# A nanobody against a Rahnella plasmid stabilization protein

The starting design is a nanobody that grips its target, a plasmid stabilization system protein from Rahnella, with two loops. CDR2 and the adjoining framework run along a target strand, where binder Ile58 and Val60 make backbone hydrogen bonds to target Ile10 and Tyr12. CDR3 rests on the target's helices through Pro105 and Trp108.

Target: MSATKSKITIEYLQTVKLSIDEIASFQTLQGNDPLKIINAVLDEFETKVKVFPLSCPVSPDLAALGIIKYRECNTLSGYRIIYTYDEPANLISVYVLLSQRQNVQALLFKKLIMG

Starting nanobody: QVQLVESGGGLVQAGGSLRLSCAVSGRTSSINFVGWFRQAPGKEREFVAGIKWNDDTIYVADSAKGRFTISRDNAKNSVYLQMDSLKPEDTALYYCAAAVSDLGPLRWDSDGYDYWGQGTQVTVSS

Predicted starting complex, target first:
Amino acid sequence: MSATKSKITIEYLQTVKLSIDEIASFQTLQGNDPLKIINAVLDEFETKVKVFPLSCPVSPDLAALGIIKYRECNTLSGYRIIYTYDEPANLISVYVLLSQRQNVQALLFKKLIMG
Amino acid sequence: QVQLVESGGGLVQAGGSLRLSCAVSGRTSSINFVGWFRQAPGKEREFVAGIKWNDDTIYVADSAKGRFTISRDNAKNSVYLQMDSLKPEDTALYYCAAAVSDLGPLRWDSDGYDYWGQGTQVTVSS
């Protein structure tokens, strides 16, 4: 059977919007253009995972808790994107976007994903 | 100039399904993103799902995850919202909207959309 390019669907959950709102507020206070920054981050992420959905490592913080299904993509601009890949569905689900300047990443992720 | 026409709304029992269609006409080559929004009486308009015009990247609200599927047929210049496992709280007027700019990083925000349809009513009875 020949391998053909399969369509990869990327869905962004509502928790990403909350992440983006917080980052946009911070970047505005820094005098930056949050529109350009966030679009560049999402474009970098989407380009990478559409080619290789598993190219980013399992999240180290969650792996330390025994949770290995979440992966973490670190963009060149210093953002962290937490996602999962469902291979049978060829579906990438994105849960949260964090900046490296945010020291509350584990608590935010725990609150939004773990409860 | 872009025009959007929604169809496929109606009355359905809880647990049922509907498929909404959004026909896009006019300068469709300028469209970057199409989204579905809904508004129940007395509530703010809220994002449901969206899709990039030229690839399969989708955006889904938590309320729609696992139940609604967005798809696109560019040969027909149409976007579809398949709604399954409908609940009474899904009752709303559903709007299709299109954005020409990728300068709107919050595709979940209705202010980023340039063109809007008239809406199609979805009513889910218990």

All structures and effects on binding here are computed, not measured. Numbering is sequential along each chain, not by an antibody scheme. Each mutant is built on the best design so far, called the template, and compared with it.

## The surface around target Tyr12 and Glu46

The first mutant is Thr57→Glu, at a CDR2 threonine that packs against target Tyr12. The change probably leaves the binder holding far less tightly, according to the prediction. No reliable pose emerges; a carboxylate may be unwelcome so near target Glu46.

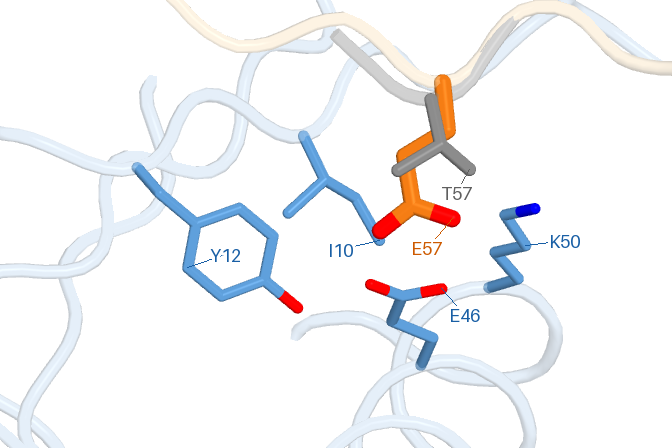
Thr57→Glu overlaid on the template's pose near target Ile10, Tyr12, Glu46 and Lys50, with the old side chain gray, the new orange and the target blue. Each close-up shows one of several predicted models, with close polar atoms joined by dashes; the text counts only contacts that most of the models share.

Lys52→His replaces a CDR2 lysine that forms a salt bridge with target Glu46. This mutant is predicted to bind less strongly than the template, and its placement is uncertain. Histidine, shorter and mostly neutral, may suit this acidic neighbourhood less well.

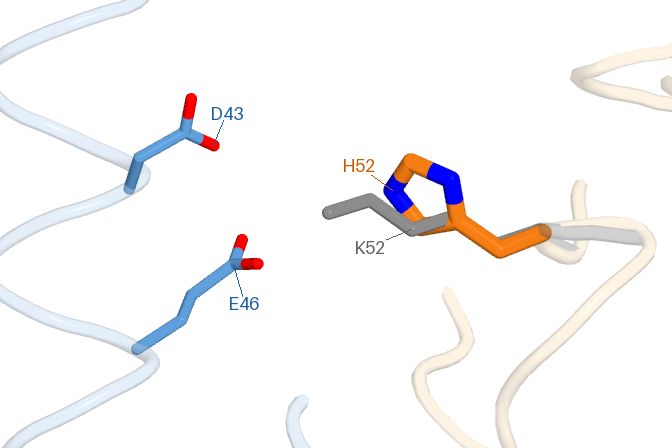
Lys52→His overlaid on the template's pose, with target Asp43 and Glu46.

In CDR3, Arg107→His alters a residue that only grazes target Leu42. Affinity is estimated to be far lower than the template's. The mutant has no dependable pose, and so light a contact does not explain the loss.

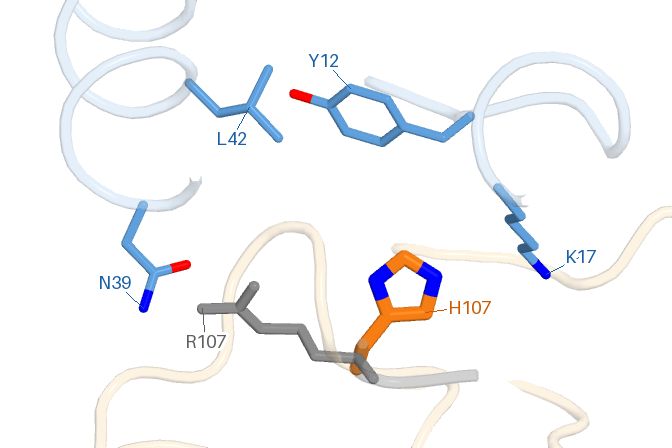
Arg107→His with target Tyr12, Lys17, Asn39 and Leu42.

Tyr59→Glu swaps out a CDR2 ring that lies against target Tyr12. Interaction is predicted to be strongly disfavoured. The complex cannot be modelled with confidence, but glutamate presumably forfeits the ring packing while bringing negative charge toward target Glu46.

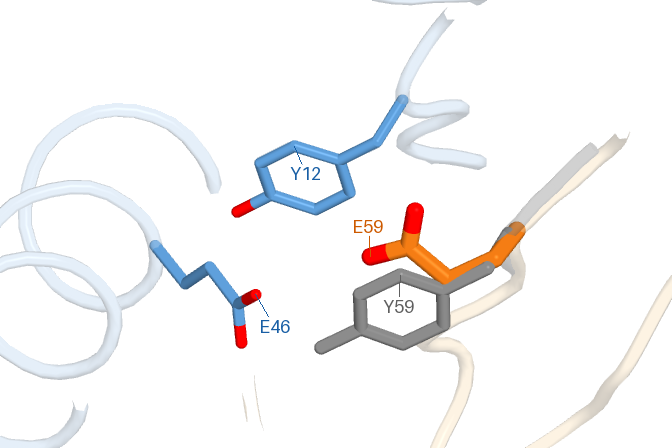
Tyr59→Glu overlaid on the template's pose, with target Tyr12 and Glu46.

Tyr59→Lys puts the opposite charge at that same contact with target Tyr12. The binder is expected to hold far less tightly, again without a settled pose. Since both charges fare badly, the missing ring is the likelier cause.

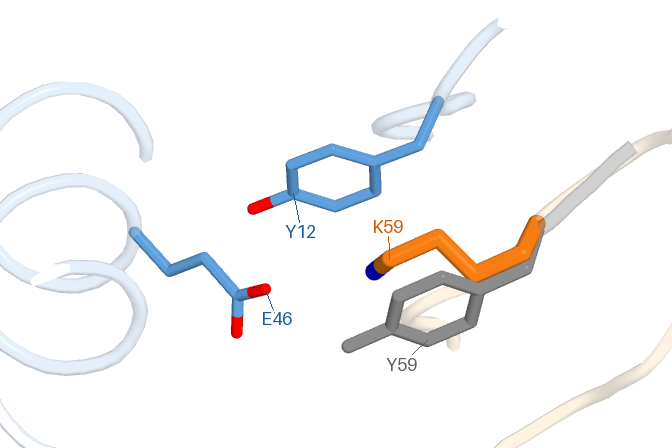
Tyr59→Lys overlaid on the template's pose, with target Tyr12 and Glu46.

## CDR3 on the helices, CDR2 beside the strand

One mutant combines Leu103→Pro and Trp108→Phe. The leucine brushes target Leu35 and Asn39, while the tryptophan packs against target Tyr12, Lys17 and Ile20. Modelled binding is weaker than the template's, and the pose is unclear. Proline could constrain the loop, or the smaller ring could cover too little; the two effects cannot be separated.

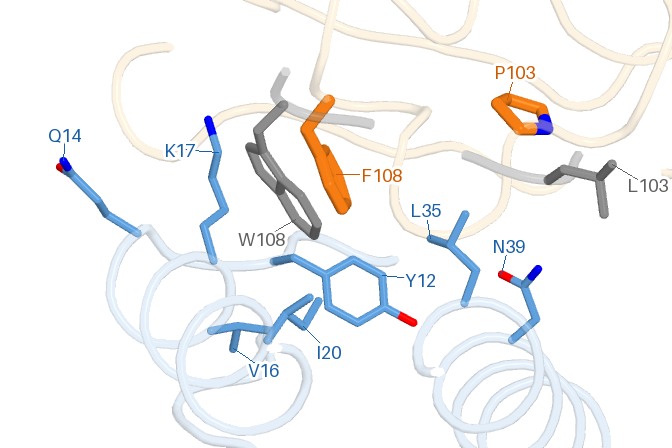
Leu103→Pro and Trp108→Phe with target Tyr12, Lys17, Ile20, Leu35 and Asn39.

Lys52→Arg with Tyr59→Arg alters both the salt bridge to target Glu46 and the packing on target Tyr12. Estimated affinity falls far below the template's, with no trustworthy pose. Losing the ring could suffice, given the earlier changes at 59, so this says little about arginine at 52.

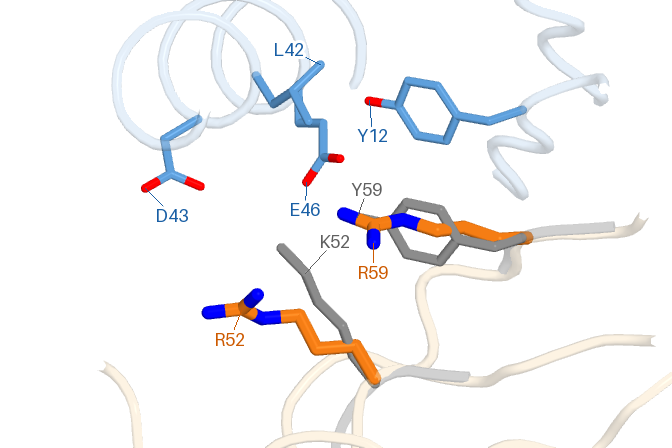
Lys52→Arg and Tyr59→Arg overlaid on the template's pose, with target Tyr12, Leu42, Asp43 and Glu46.

Trp108→Ile changes only the residue spanning target Tyr12, Lys17 and Ile20. Interaction is predicted to be strongly disfavoured, and no convincing arrangement appears. Isoleucine is also hydrophobic, which suggests that this site needs the breadth of a large, flat ring.

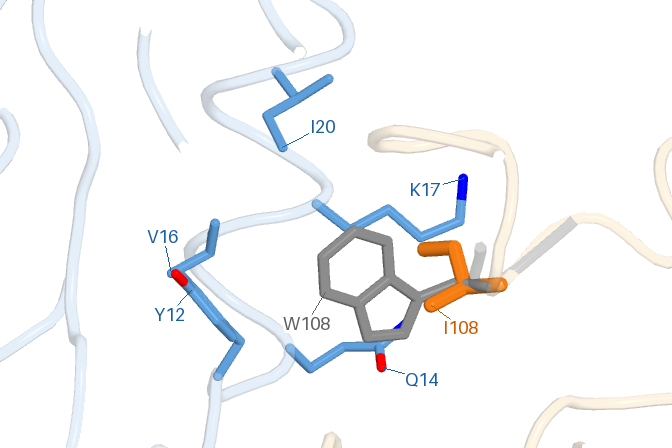
Trp108→Ile overlaid on the template's pose, with target Tyr12, Gln14, Val16, Lys17 and Ile20.

Asp56→Gln comes with Thr57→Trp. The aspartate packs and forms a salt bridge with target Lys7, and the threonine touches target Tyr12. The pair is predicted to leave the binder far less tightly bound. With the pose unresolved, the lost charge, the added bulk or both could be responsible.

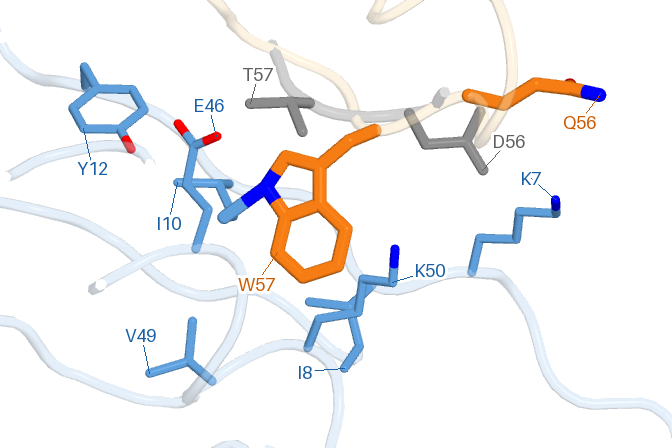
Asp56→Gln and Thr57→Trp with target Lys7, Ile10, Tyr12, Glu46 and Lys50.

## Target Lys50 and the helix from Leu35 to Glu46

Asp55→Glu lengthens a CDR2 side chain that forms a salt bridge with target Lys50. This mutant is predicted to bind more strongly and becomes the template. Glu55 keeps the bridge, and binder Arg107 gains a hydrogen bond to target Asn39. The extra methylene may let the charges pair more comfortably, despite lying near the like charge of target Glu46.

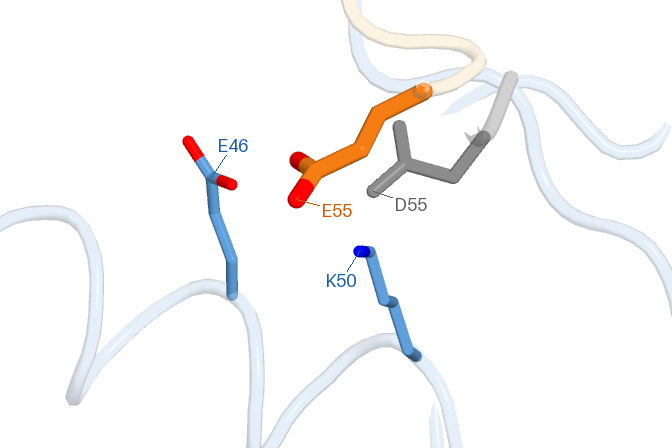
Asp55→Glu with target Glu46 and Lys50.

Thr57→His revisits the threonine against target Tyr12. Affinity is estimated to be lower than the template's. His57 packs instead on target Ile10, Glu46 and Lys50, and hydrogen-bonds to Lys50. Meanwhile, binder Lys52 loses its bridge to target Glu46, binder Arg107 loses its bond to target Asn39, and binder Arg72 approaches the likewise positive target Lys7. A larger residue here seems to unsettle the interface by more than its new contacts repay.

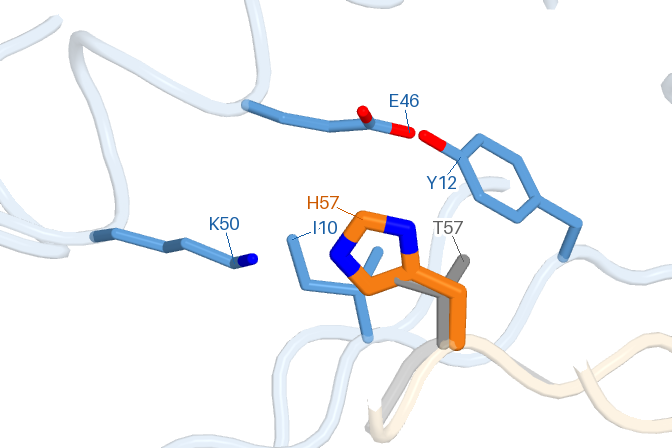
Thr57→His with target Ile10, Tyr12, Glu46 and Lys50.

Gly104→Arg and Leu106→Asp come together in CDR3. The glycine lightly touches target Leu35 and Asn39, and the leucine has no lasting target contact. Interaction is predicted to be favoured, so both changes enter the template. Arg104 hydrogen-bonds with target Asn39, packs on Leu42 and forms salt bridges with Asp43 and Glu46, while Asp106 only skims target Leu35. Binder Pro105 gains packing on target Ile20, and the Arg107 hydrogen bond disappears. A long cation suits this acidic helix face, although neither change is tested alone.

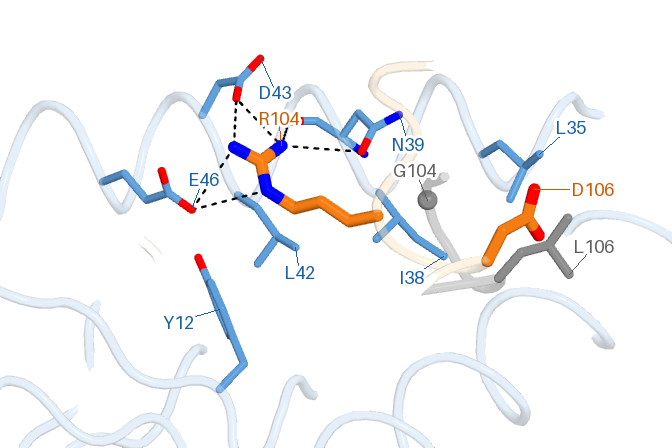
Gly104→Arg and Leu106→Asp with target Leu35, Asn39, Leu42, Asp43 and Glu46.

Ile58→Asn is paired with Arg104→Phe. The isoleucine packs on target Thr9 and Glu11 and bonds through its backbone to Ile10 and Tyr12; the arginine makes the helix contacts just described. The binder is expected to hold far less tightly. Asn58 keeps the backbone bonds but loses target Thr9, Phe104 merely brushes target Asn39, and binder Arg72 nears target Lys7. The vanished salt bridges are a plausible cause, though poorer strand packing may contribute.

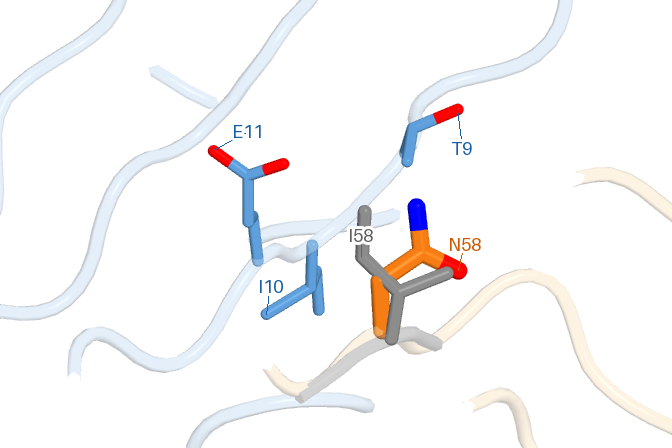
Ile58→Asn with target Thr9, Ile10 and Glu11.

## Rings at the interface

Tyr59→Phe removes the hydroxyl from the ring against target Tyr12. Modelled binding is stronger, and this mutant becomes the template. Phe59 keeps that contact, while binder Leu103 and Pro105 gain packing on target Asn39, and binder Arg104 on target Asp43. Binder Lys52 loses its bridge to target Glu46, so that pairing appears dispensable here. The ring seems to be what counts, and shedding the hydroxyl may let the binder settle closer.

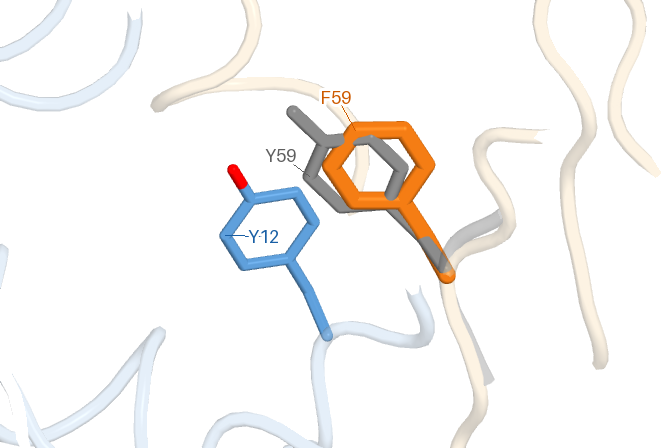
Tyr59→Phe with target Tyr12.

Pro105→Lys replaces a proline nestled against target Ile20, Leu35, Ile38 and Asn39. Affinity is estimated to be close to the template's, and the change is not kept. Lys105 packs on target Ile20, Ala24 and Leu35 and forms a salt bridge with Asp21, but gives up Ile38 and Asn39. Neighbouring binder contacts also shift, so gains and losses probably cancel.

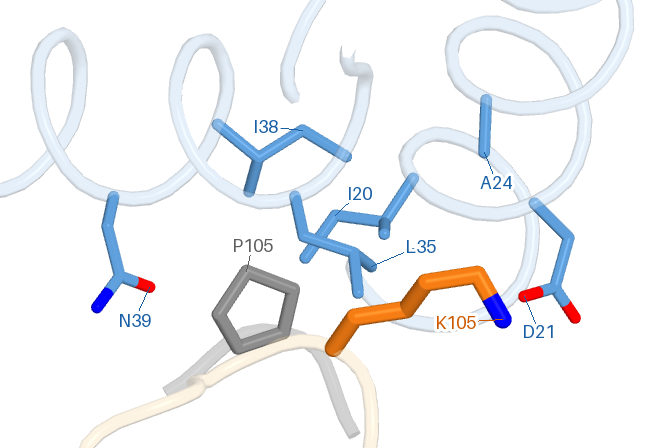
Pro105→Lys with target Ile20, Asp21, Ala24, Leu35, Ile38 and Asn39.

## What the target asks of a binder

The best design carries Asp55→Glu, Tyr59→Phe, Gly104→Arg and Leu106→Asp. It is predicted to bind far better than the starting nanobody, with a confidently modelled interface.

Final nanobody: QVQLVESGGGLVQAGGSLRLSCAVSGRTSSINFVGWFRQAPGKEREFVAGIKWNEDTIFVADSAKGRFTISRDNAKNSVYLQMDSLKPEDTALYYCAAAVSDLRPDRWDSDGYDYWGQGTQVTVSS

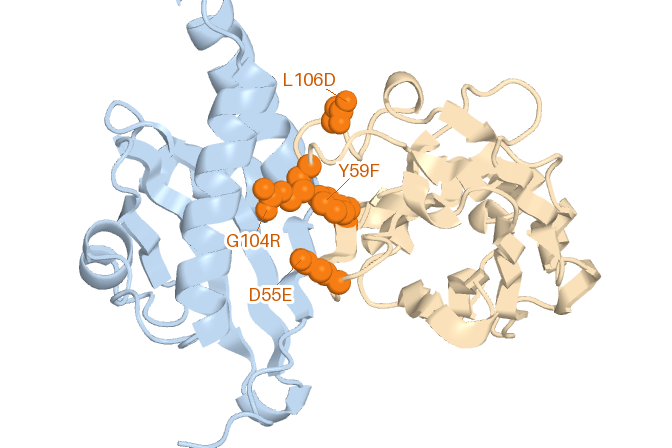
The final complex, with the target pale blue, the binder pale orange and the changed side chains as orange spheres.

The predictions favour a binder that pairs its backbone with the target strand through positions 56, 58 and 60, and surrounds target Tyr12 with a small threonine at 57, phenylalanine at 59 and tryptophan at 108. Around that core, they favour glutamate at 55 for target Lys50 and, on the evidence of paired changes, arginine at 104 for target Asp43 and Glu46. Position 105 accepts proline or lysine against target Ile20 and Leu35.

They argue against charged residues at 59, larger or acidic ones at 57, a smaller side chain at 108, and histidine in place of Lys52 or Arg107.